# Designing a minibinder for a Bacteroidota acyltransferase

A helix bearing hydrophobic side chains among lysines poses a double problem: a binder must cover the nonpolar surface while leaving the nearby positive charges with water or polar partners. This acyltransferase from Bacteroidota presents such a site, and a 69-residue minibinder meets it with two helices and part of a sheet.

Target sequence, possibly a single domain of the enzyme: MNIYLKFSTALNILKFKKHRINFGKKLRVSGRIGIINKGCCKIGNHFICTSGTMVNAMGRNMKSFIKIAPSAKLLIGNNVGMSSSCIRCTKSIFIGNNVKIGALSIITDTDAHSLDYNLRRNPSTDFQNARSLPIVIEDDVFIGTCSIICKGVTIGARSIIGAGSVVTKSVPADEIWAGNPARFIRSLK

Starting binder: DEDYNELARELVAEFGGDEEEAKKYLIEFLKEYEEDEDSKVKVRFVKNKDGKKVLIIKLNNNALFFVIS

The predicted pose of the binder on its target:
């Protein structure tokens, strides 16, 4: 690990503490990460995150972002890796152990806006009428590059999401799903 | 790149602009991070010839330079 990675991790540890993120041992966060935490965030041991131009070719120049709304809870287990990816937590997101989140992925537990066009016209009614539903990503899941995980989805343990997928429905354990919307491809057993 | 200059500026701001405290933190972190007690760490805040403030970090045979002013 080079001096650049060590230096950026030292600075990002201060940023995580400033934003009240509880984290475990051996945090390694490279580059300039974006954080907005108005809720609760807890991360286990050995979290590895890359952000921005000088760190990961697959992420290109994209930064990683973690945004946590008031009263929302983001829980991340041990040995989780993510690159140039966005987590938007408005209700709750649970990520288990040994999860790999491929570059340029989005995990969002909210529609962010109302499905009713009349309510969308008015900021006072738009967001409060947006649907938000918990996300659960179980242990050993691999999320391919450029994937979107939508509200209310549970991805079962050891399953794989193919690159470029939009996951709108829960995925059973030990399966490969891909596409937009993601569909079953095959079993891993 | 400029993102890393901004990150270095944010570090100094976390210590209220106290460069000596920021330097102490960086030295301690870099020495402990590799679990190598013989690691040679030097951290300096200097002005370059253009009058800009620069943070210099040396770890063994490697060095980084960040413009923070």
């Amino acid at each position: 690990m080079n001096i650049y990675l060590k230096f950026s991790t030292a600075l990002n540890i201060l940023k995580f503490k400033k934003h009240r993120i509880n984290f475990g041992k051996k945090l390694r966060v490279s580059g300039r990460i974006g954080i907005i935490n108005k809720g609760c965030c807890k991360i286990g041991n050995h979290f590895i995150c890359t952000s921005g131009t000088m760190v990961n070719a697959m992420g290109r120049n994209m930064k990683s972002f973690i945004k946590i709304a008031p009263s929302a809870k983001l829980l991340i287990g041990n040995n989780v890796g993510m690159s140039s990816s966005c987590i938007r937590c408005t209700k709750s997101i649970f990520i288990g152990n040994n999860v790999k989140i491929g570059a340029l992925s989005i995990i969002t537990d909210t529609d962010a806006h109302s499905l009713d066009y009349n309510l969308r016209r008015n900021p006072s009614t738009d967001f409060q009428n947006a649907r938000s539903l918990p996300i659960v990503i179980e242990d050993d899941v691999f999320i391919g590059t450029c994937s979107i995980i939508c509200k209310g989805v549970t991805i079962g343990a050891r399953s794989i999401i193919g690159a470029g997928s939009v996951v709108t429905k829960s995925v059973p354990a030990d399966e490969i799903w891909a596409g937009n919307p993601a569909r079953f491809i095959r079993s891993l057993k | 790149d400029e993102d890393y200059n901004e990150l270095a500026r944010e570090l100094v701001a976390e210590f209220g602009g106290d460069e000596e405290e920021a330097k102490k933190y960086l030295i301690e972190f870099l020495k402990e991070y590799e679990e190598d007690e013989d690691s040679k760490v030097k951290v300096r805040f200097v002005k370059n010839k253009d009058g800009k403030k620069v943070l210099i970090i040396k770890l063994n045979n490697n060095a980084l330079f960040f413009v923070i002013s």

All structures and outcomes here reflect a computational prediction of the interface rather than an experiment.

The binder initially covers target I3, Y4, F7, A10, L11 and L14, and pairs acidic side chains with the surrounding basic ones. Each variant is made from and compared with the reference, the best design so far.

## D1W, Y33Q and A63I

Together, D1W, Y33Q and A63I leave predicted binding about the same. In binder helix 2, Y33 rests against target M1, K6 and T9, whereas Q33 keeps only K6. Binder positions 1 and 63 lose their marginal contacts, and binder E35 loses its salt bridge to target K26. These contacts seem dispensable here, and the starting design remains the reference.

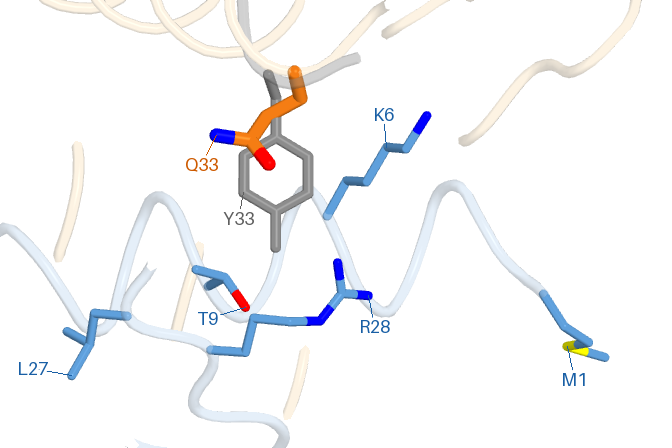
Y33Q is shown with the old side chain gray, the new one orange, and target M1, K6, T9, L27 and R28 blue. Throughout, dashed lines are the polar contacts of just the one model drawn; some don't hold up in repeat predictions, and the text doesn't count them.

## E34F

The E34F swap is predicted to weaken binding. E34, in binder helix 2, forms a salt bridge with target K6, which phenylalanine cannot do. That loss may contribute, but the variant cannot be placed reliably on the target, so its contacts are unknown.

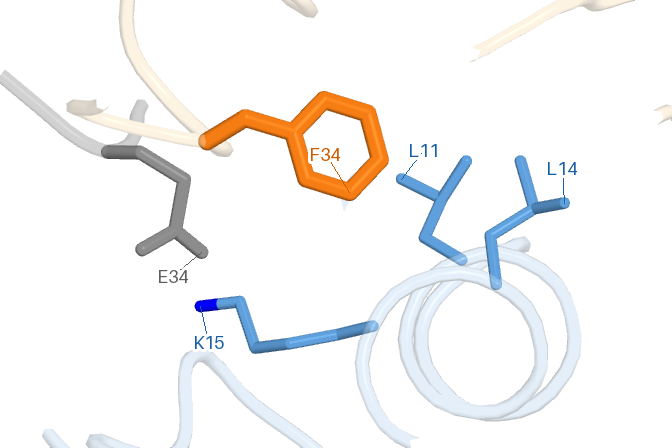
E34F appears with target L11, L14 and K15, the old binder overlaid on the new pose.

## A8E

A8E gives a poorer predicted binder. The alanine in binder helix 1 sits against target F7, and with glutamate the docking becomes uncertain. A longer, charged side chain probably fits badly against this nonpolar ring.

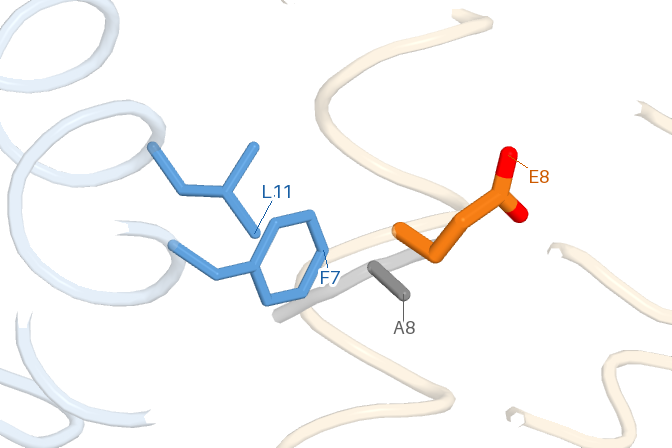
A8E is drawn with target F7 and L11.

## L11H

L11H is predicted to diminish binding. Binder L11, in helix 1, meets the target's own L11, while the histidine variant has no dependable placement. A polar ring is plausibly a poor substitute in a contact between hydrocarbons.

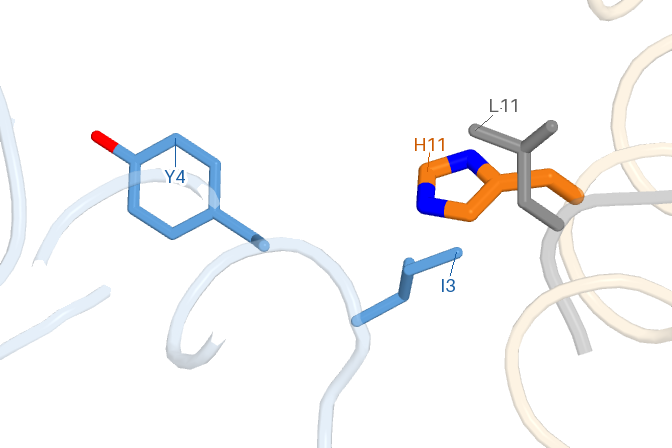
L11H appears with target I3 and Y4, the old binder superimposed on the new pose.

## Y25F

Y25F is predicted to weaken binding. From binder helix 2, Y25 touches target A10 and L14 and hydrogen bonds to the A10 backbone. Phenylalanine lacks only the hydroxyl, yet the binding arrangement becomes uncertain, suggesting that this bond helps position the binder.

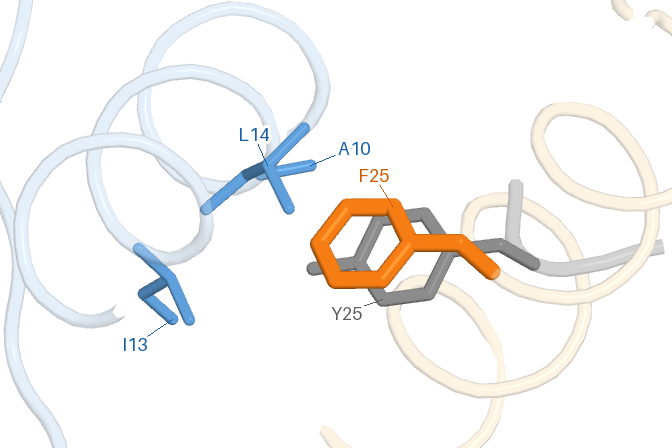
Y25F is shown with target A10, I13 and L14.

## Y4R, N62S and L64P

The variant with Y4R, N62S and L64P is a poorer predicted binder. Binder Y4 and L64 both contact target Y4; L64 also meets target I3, which binder N62 only grazes. The new contacts are unresolved. Proline may disrupt backbone hydrogen bonding in strand 3, but no swap can be blamed individually.

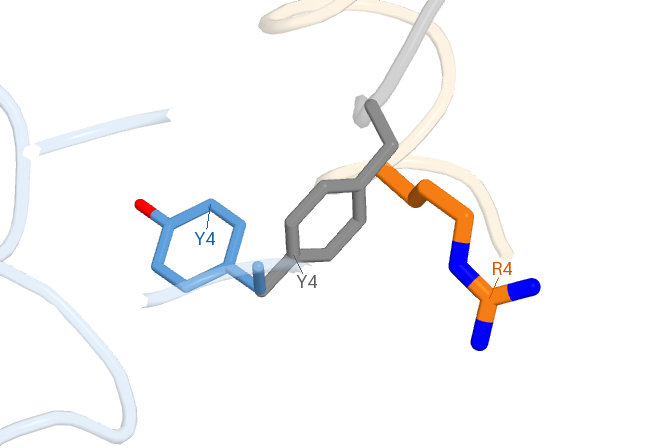
Y4R appears with target Y4, the old binder overlaid on the new pose.

## L55Y

L55Y is predicted to diminish binding. L55 reaches target F7 from binder strand 2, and no reliable complex emerges with tyrosine. Its bulk or its hydroxyl may be hard to accommodate there.

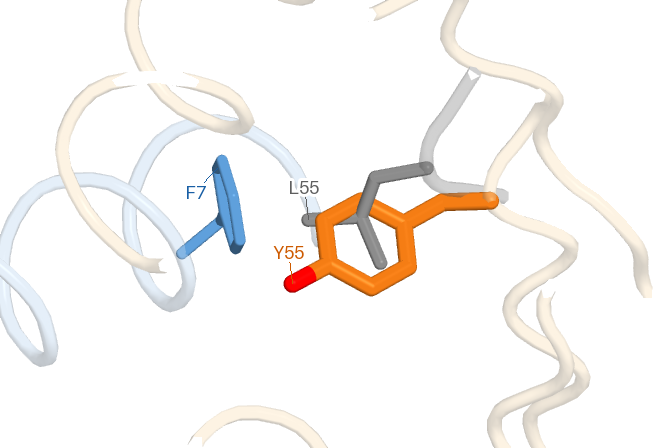
L55Y is drawn with target F7.

## D3Q

D3Q yields a poorer predicted binder. Early in binder helix 1, D3 lies against target R32 and forms a salt bridge with target K63. Neutral glutamine leaves the placement uncertain, hinting that negative charge suits this basic patch.

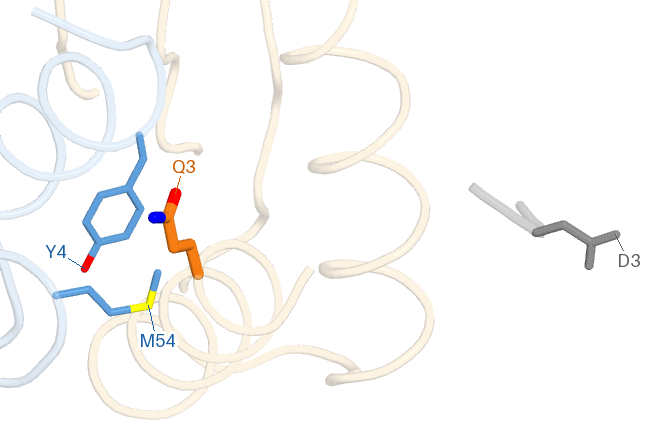
D3Q appears with target Y4 and M54, the old binder superimposed on the new pose.

## L7W, E14I and A63L

Combining L7W, E14I and A63L is predicted to weaken binding. In binder helix 1, L7 contacts target S8, L11 and R32, and E14 pairs with target K18; binder A63 merely brushes target I3. Tryptophan may crowd the interface, although the simultaneous swaps and uncertain docking leave the cause open. The reference is still the starting design.

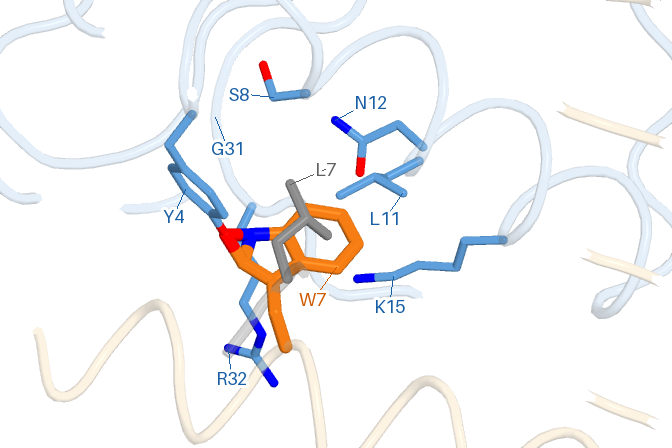
L7W is shown with target residues including Y4, S8, L11 and R32.

## D3E, Y4Q and E34Y

D3E, Y4Q and E34Y together are predicted to strengthen binding, and all three enter the reference. Binder E3 keeps the negative charge with longer reach, forming salt bridges to both target R32 and K63. Binder Q4 still meets target Y4. Binder Y34 trades the salt bridge with target K6 for packing against K6 and R28, while neighboring Y33 shifts from target K6 to I13 and K26.

The contrast with E34F might reflect tyrosine's hydroxyl or the accompanying swaps; this variant cannot separate them.

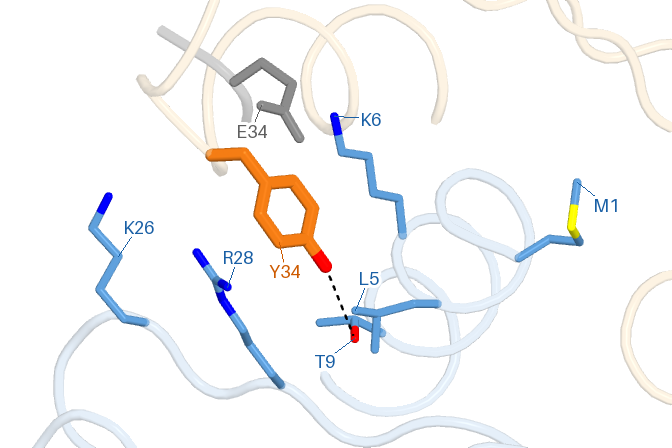
E34Y is drawn with target residues including K6, K26 and R28.

## N62W

N62W is predicted to diminish binding and is not kept. N62, in binder strand 3, only skims target I3, and the tryptophan variant has no trustworthy placement. So slight a contact does not explain the result.

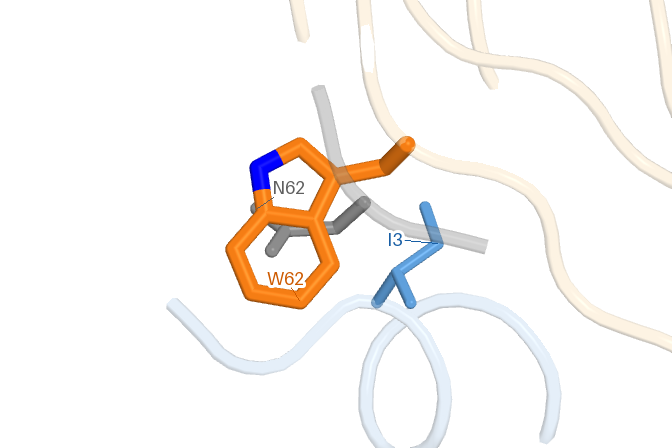
N62W is shown with target I3.

## L30F

L30F is predicted to boost binding and joins the reference. In binder helix 2, leucine touches target K6, whereas phenylalanine also reaches F7. Binder L11 gains contacts with target A10 and L14. Binder E3 loses its salt bridges, so the added nonpolar packing appears to outweigh them.

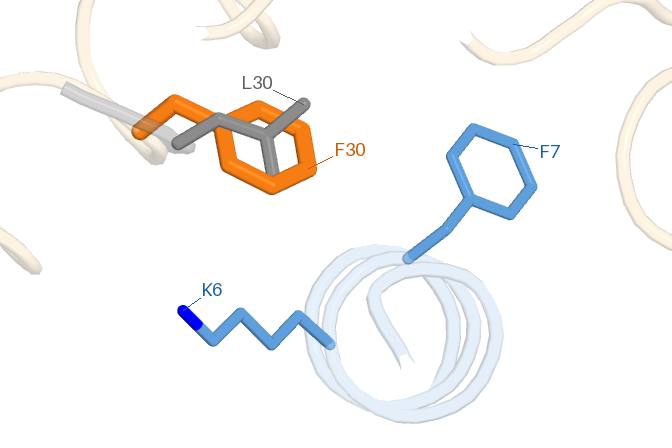
L30F is drawn with target K6 and F7.

## L64Q

L64Q makes a better predicted binder and is carried forward. In binder strand 3, glutamine retains leucine's contacts with target I3 and Y4 and adds a hydrogen bond to the Y4 backbone. Elsewhere, binder I57 gains target I3 while binder F66 leaves target F7. Glutamine probably helps by combining methylene groups for packing with an amide that satisfies the backbone.

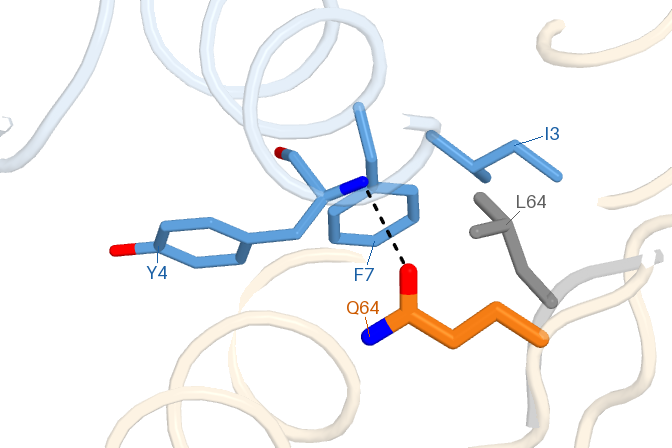
L64Q is shown with target I3, Y4 and F7.

## E14L

E14L leaves predicted binding essentially unchanged, so the reference keeps glutamate. Both side chains reach target L14 from binder helix 1, but leucine gives up the salt bridge to target K18. Binder F66 also regains target F7. The bridge may contribute little, or packing may offset its loss.

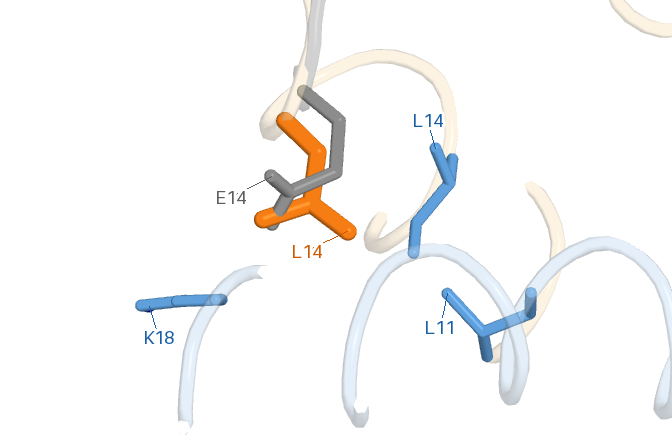
E14L is drawn with target L11, L14 and K18.

## A8R, F29M and Q64F

The variant carrying A8R, F29M and Q64F is a far poorer predicted binder and is discarded. It puts a large charged residue where binder A8 meets target F7, replaces the helix 2 ring that spans target K6, T9, A10 and I13, and removes the amide bonded to target Y4. Any of these could matter, and the new contacts cannot be assigned reliably.

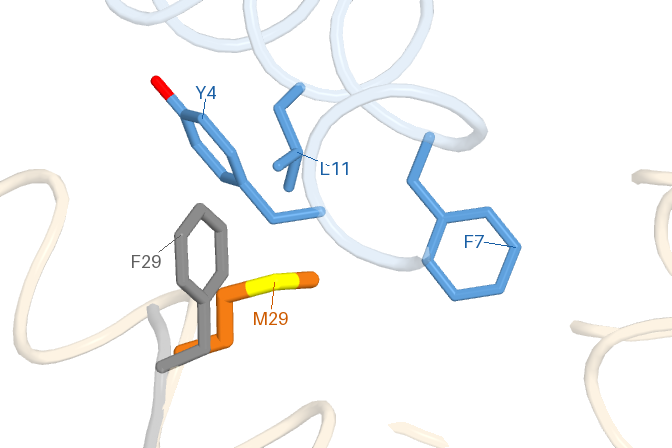
F29M appears with target Y4, F7 and L11, the old binder overlaid on the new pose.

## L7A

L7A is predicted to strengthen binding greatly and is retained. In binder helix 1, leucine contacts target Y4, F7, L11 and R32, while alanine touches only Y4. Binder D38 gains a salt bridge to target K6, and binder Q64 loses its packing against target Y4 but keeps the hydrogen bond. The local contacts do not explain so large a gain; a smaller side chain may let the whole binder settle more favorably.

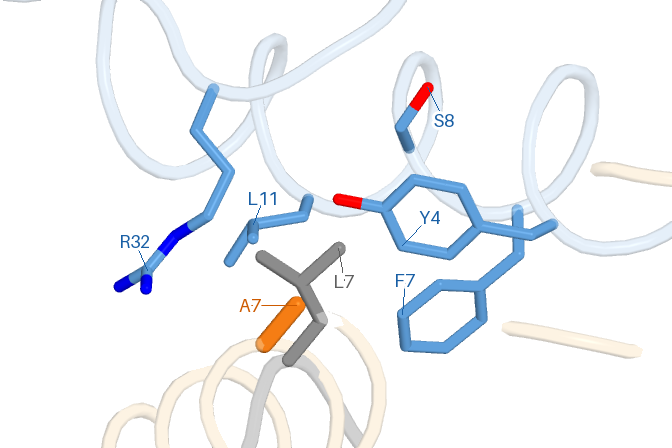
L7A is shown with target Y4, F7, S8, L11 and R32.

## D3E, Y4Q, L7A, L30F, E34Y and L64Q together

The best design carries these six swaps. It is a far better predicted binder than the start, and its interface is modelled with confidence.

Final binder: DEEQNEAARELVAEFGGDEEEAKKYLIEFFKEYYEDEDSKVKVRFVKNKDGKKVLIIKLNNNAQFFVIS

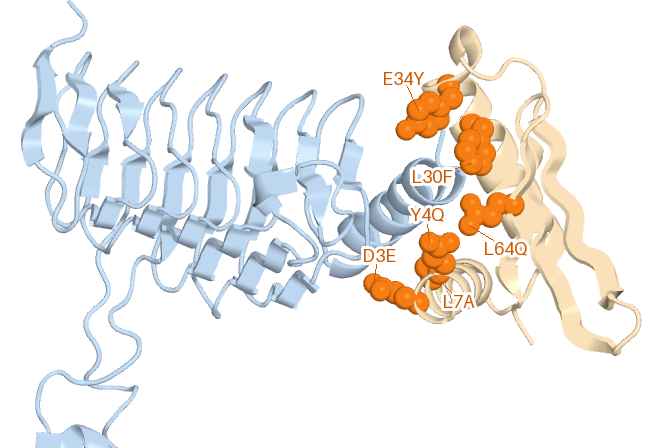
The final complex shows the target in pale blue and the binder in pale orange, with side chains that differ from the start as orange spheres.

The predictions favor a nonpolar cradle around target F7, built from binder A8, L11, L26, F30 and I57, with F29 covering the adjacent helix surface. They also favor side chains that hydrogen bond to the target backbone: tyrosine at binder position 25 and glutamine at 64. Position 7 does best when small.

At the rim, the favored design places an acidic residue at position 3 near target R32 and K63, and E37 and D38 near target K6. Binder Y34 hydrogen bonds to target R28, though its individual benefit is untested. The salt bridge to target K18 appears optional.

On the binder, the predictions argue against a long charged residue at 8, histidine at 11, tyrosine at 55, tryptophan at 62, glutamine at 3, and phenylalanine at 25 or 34.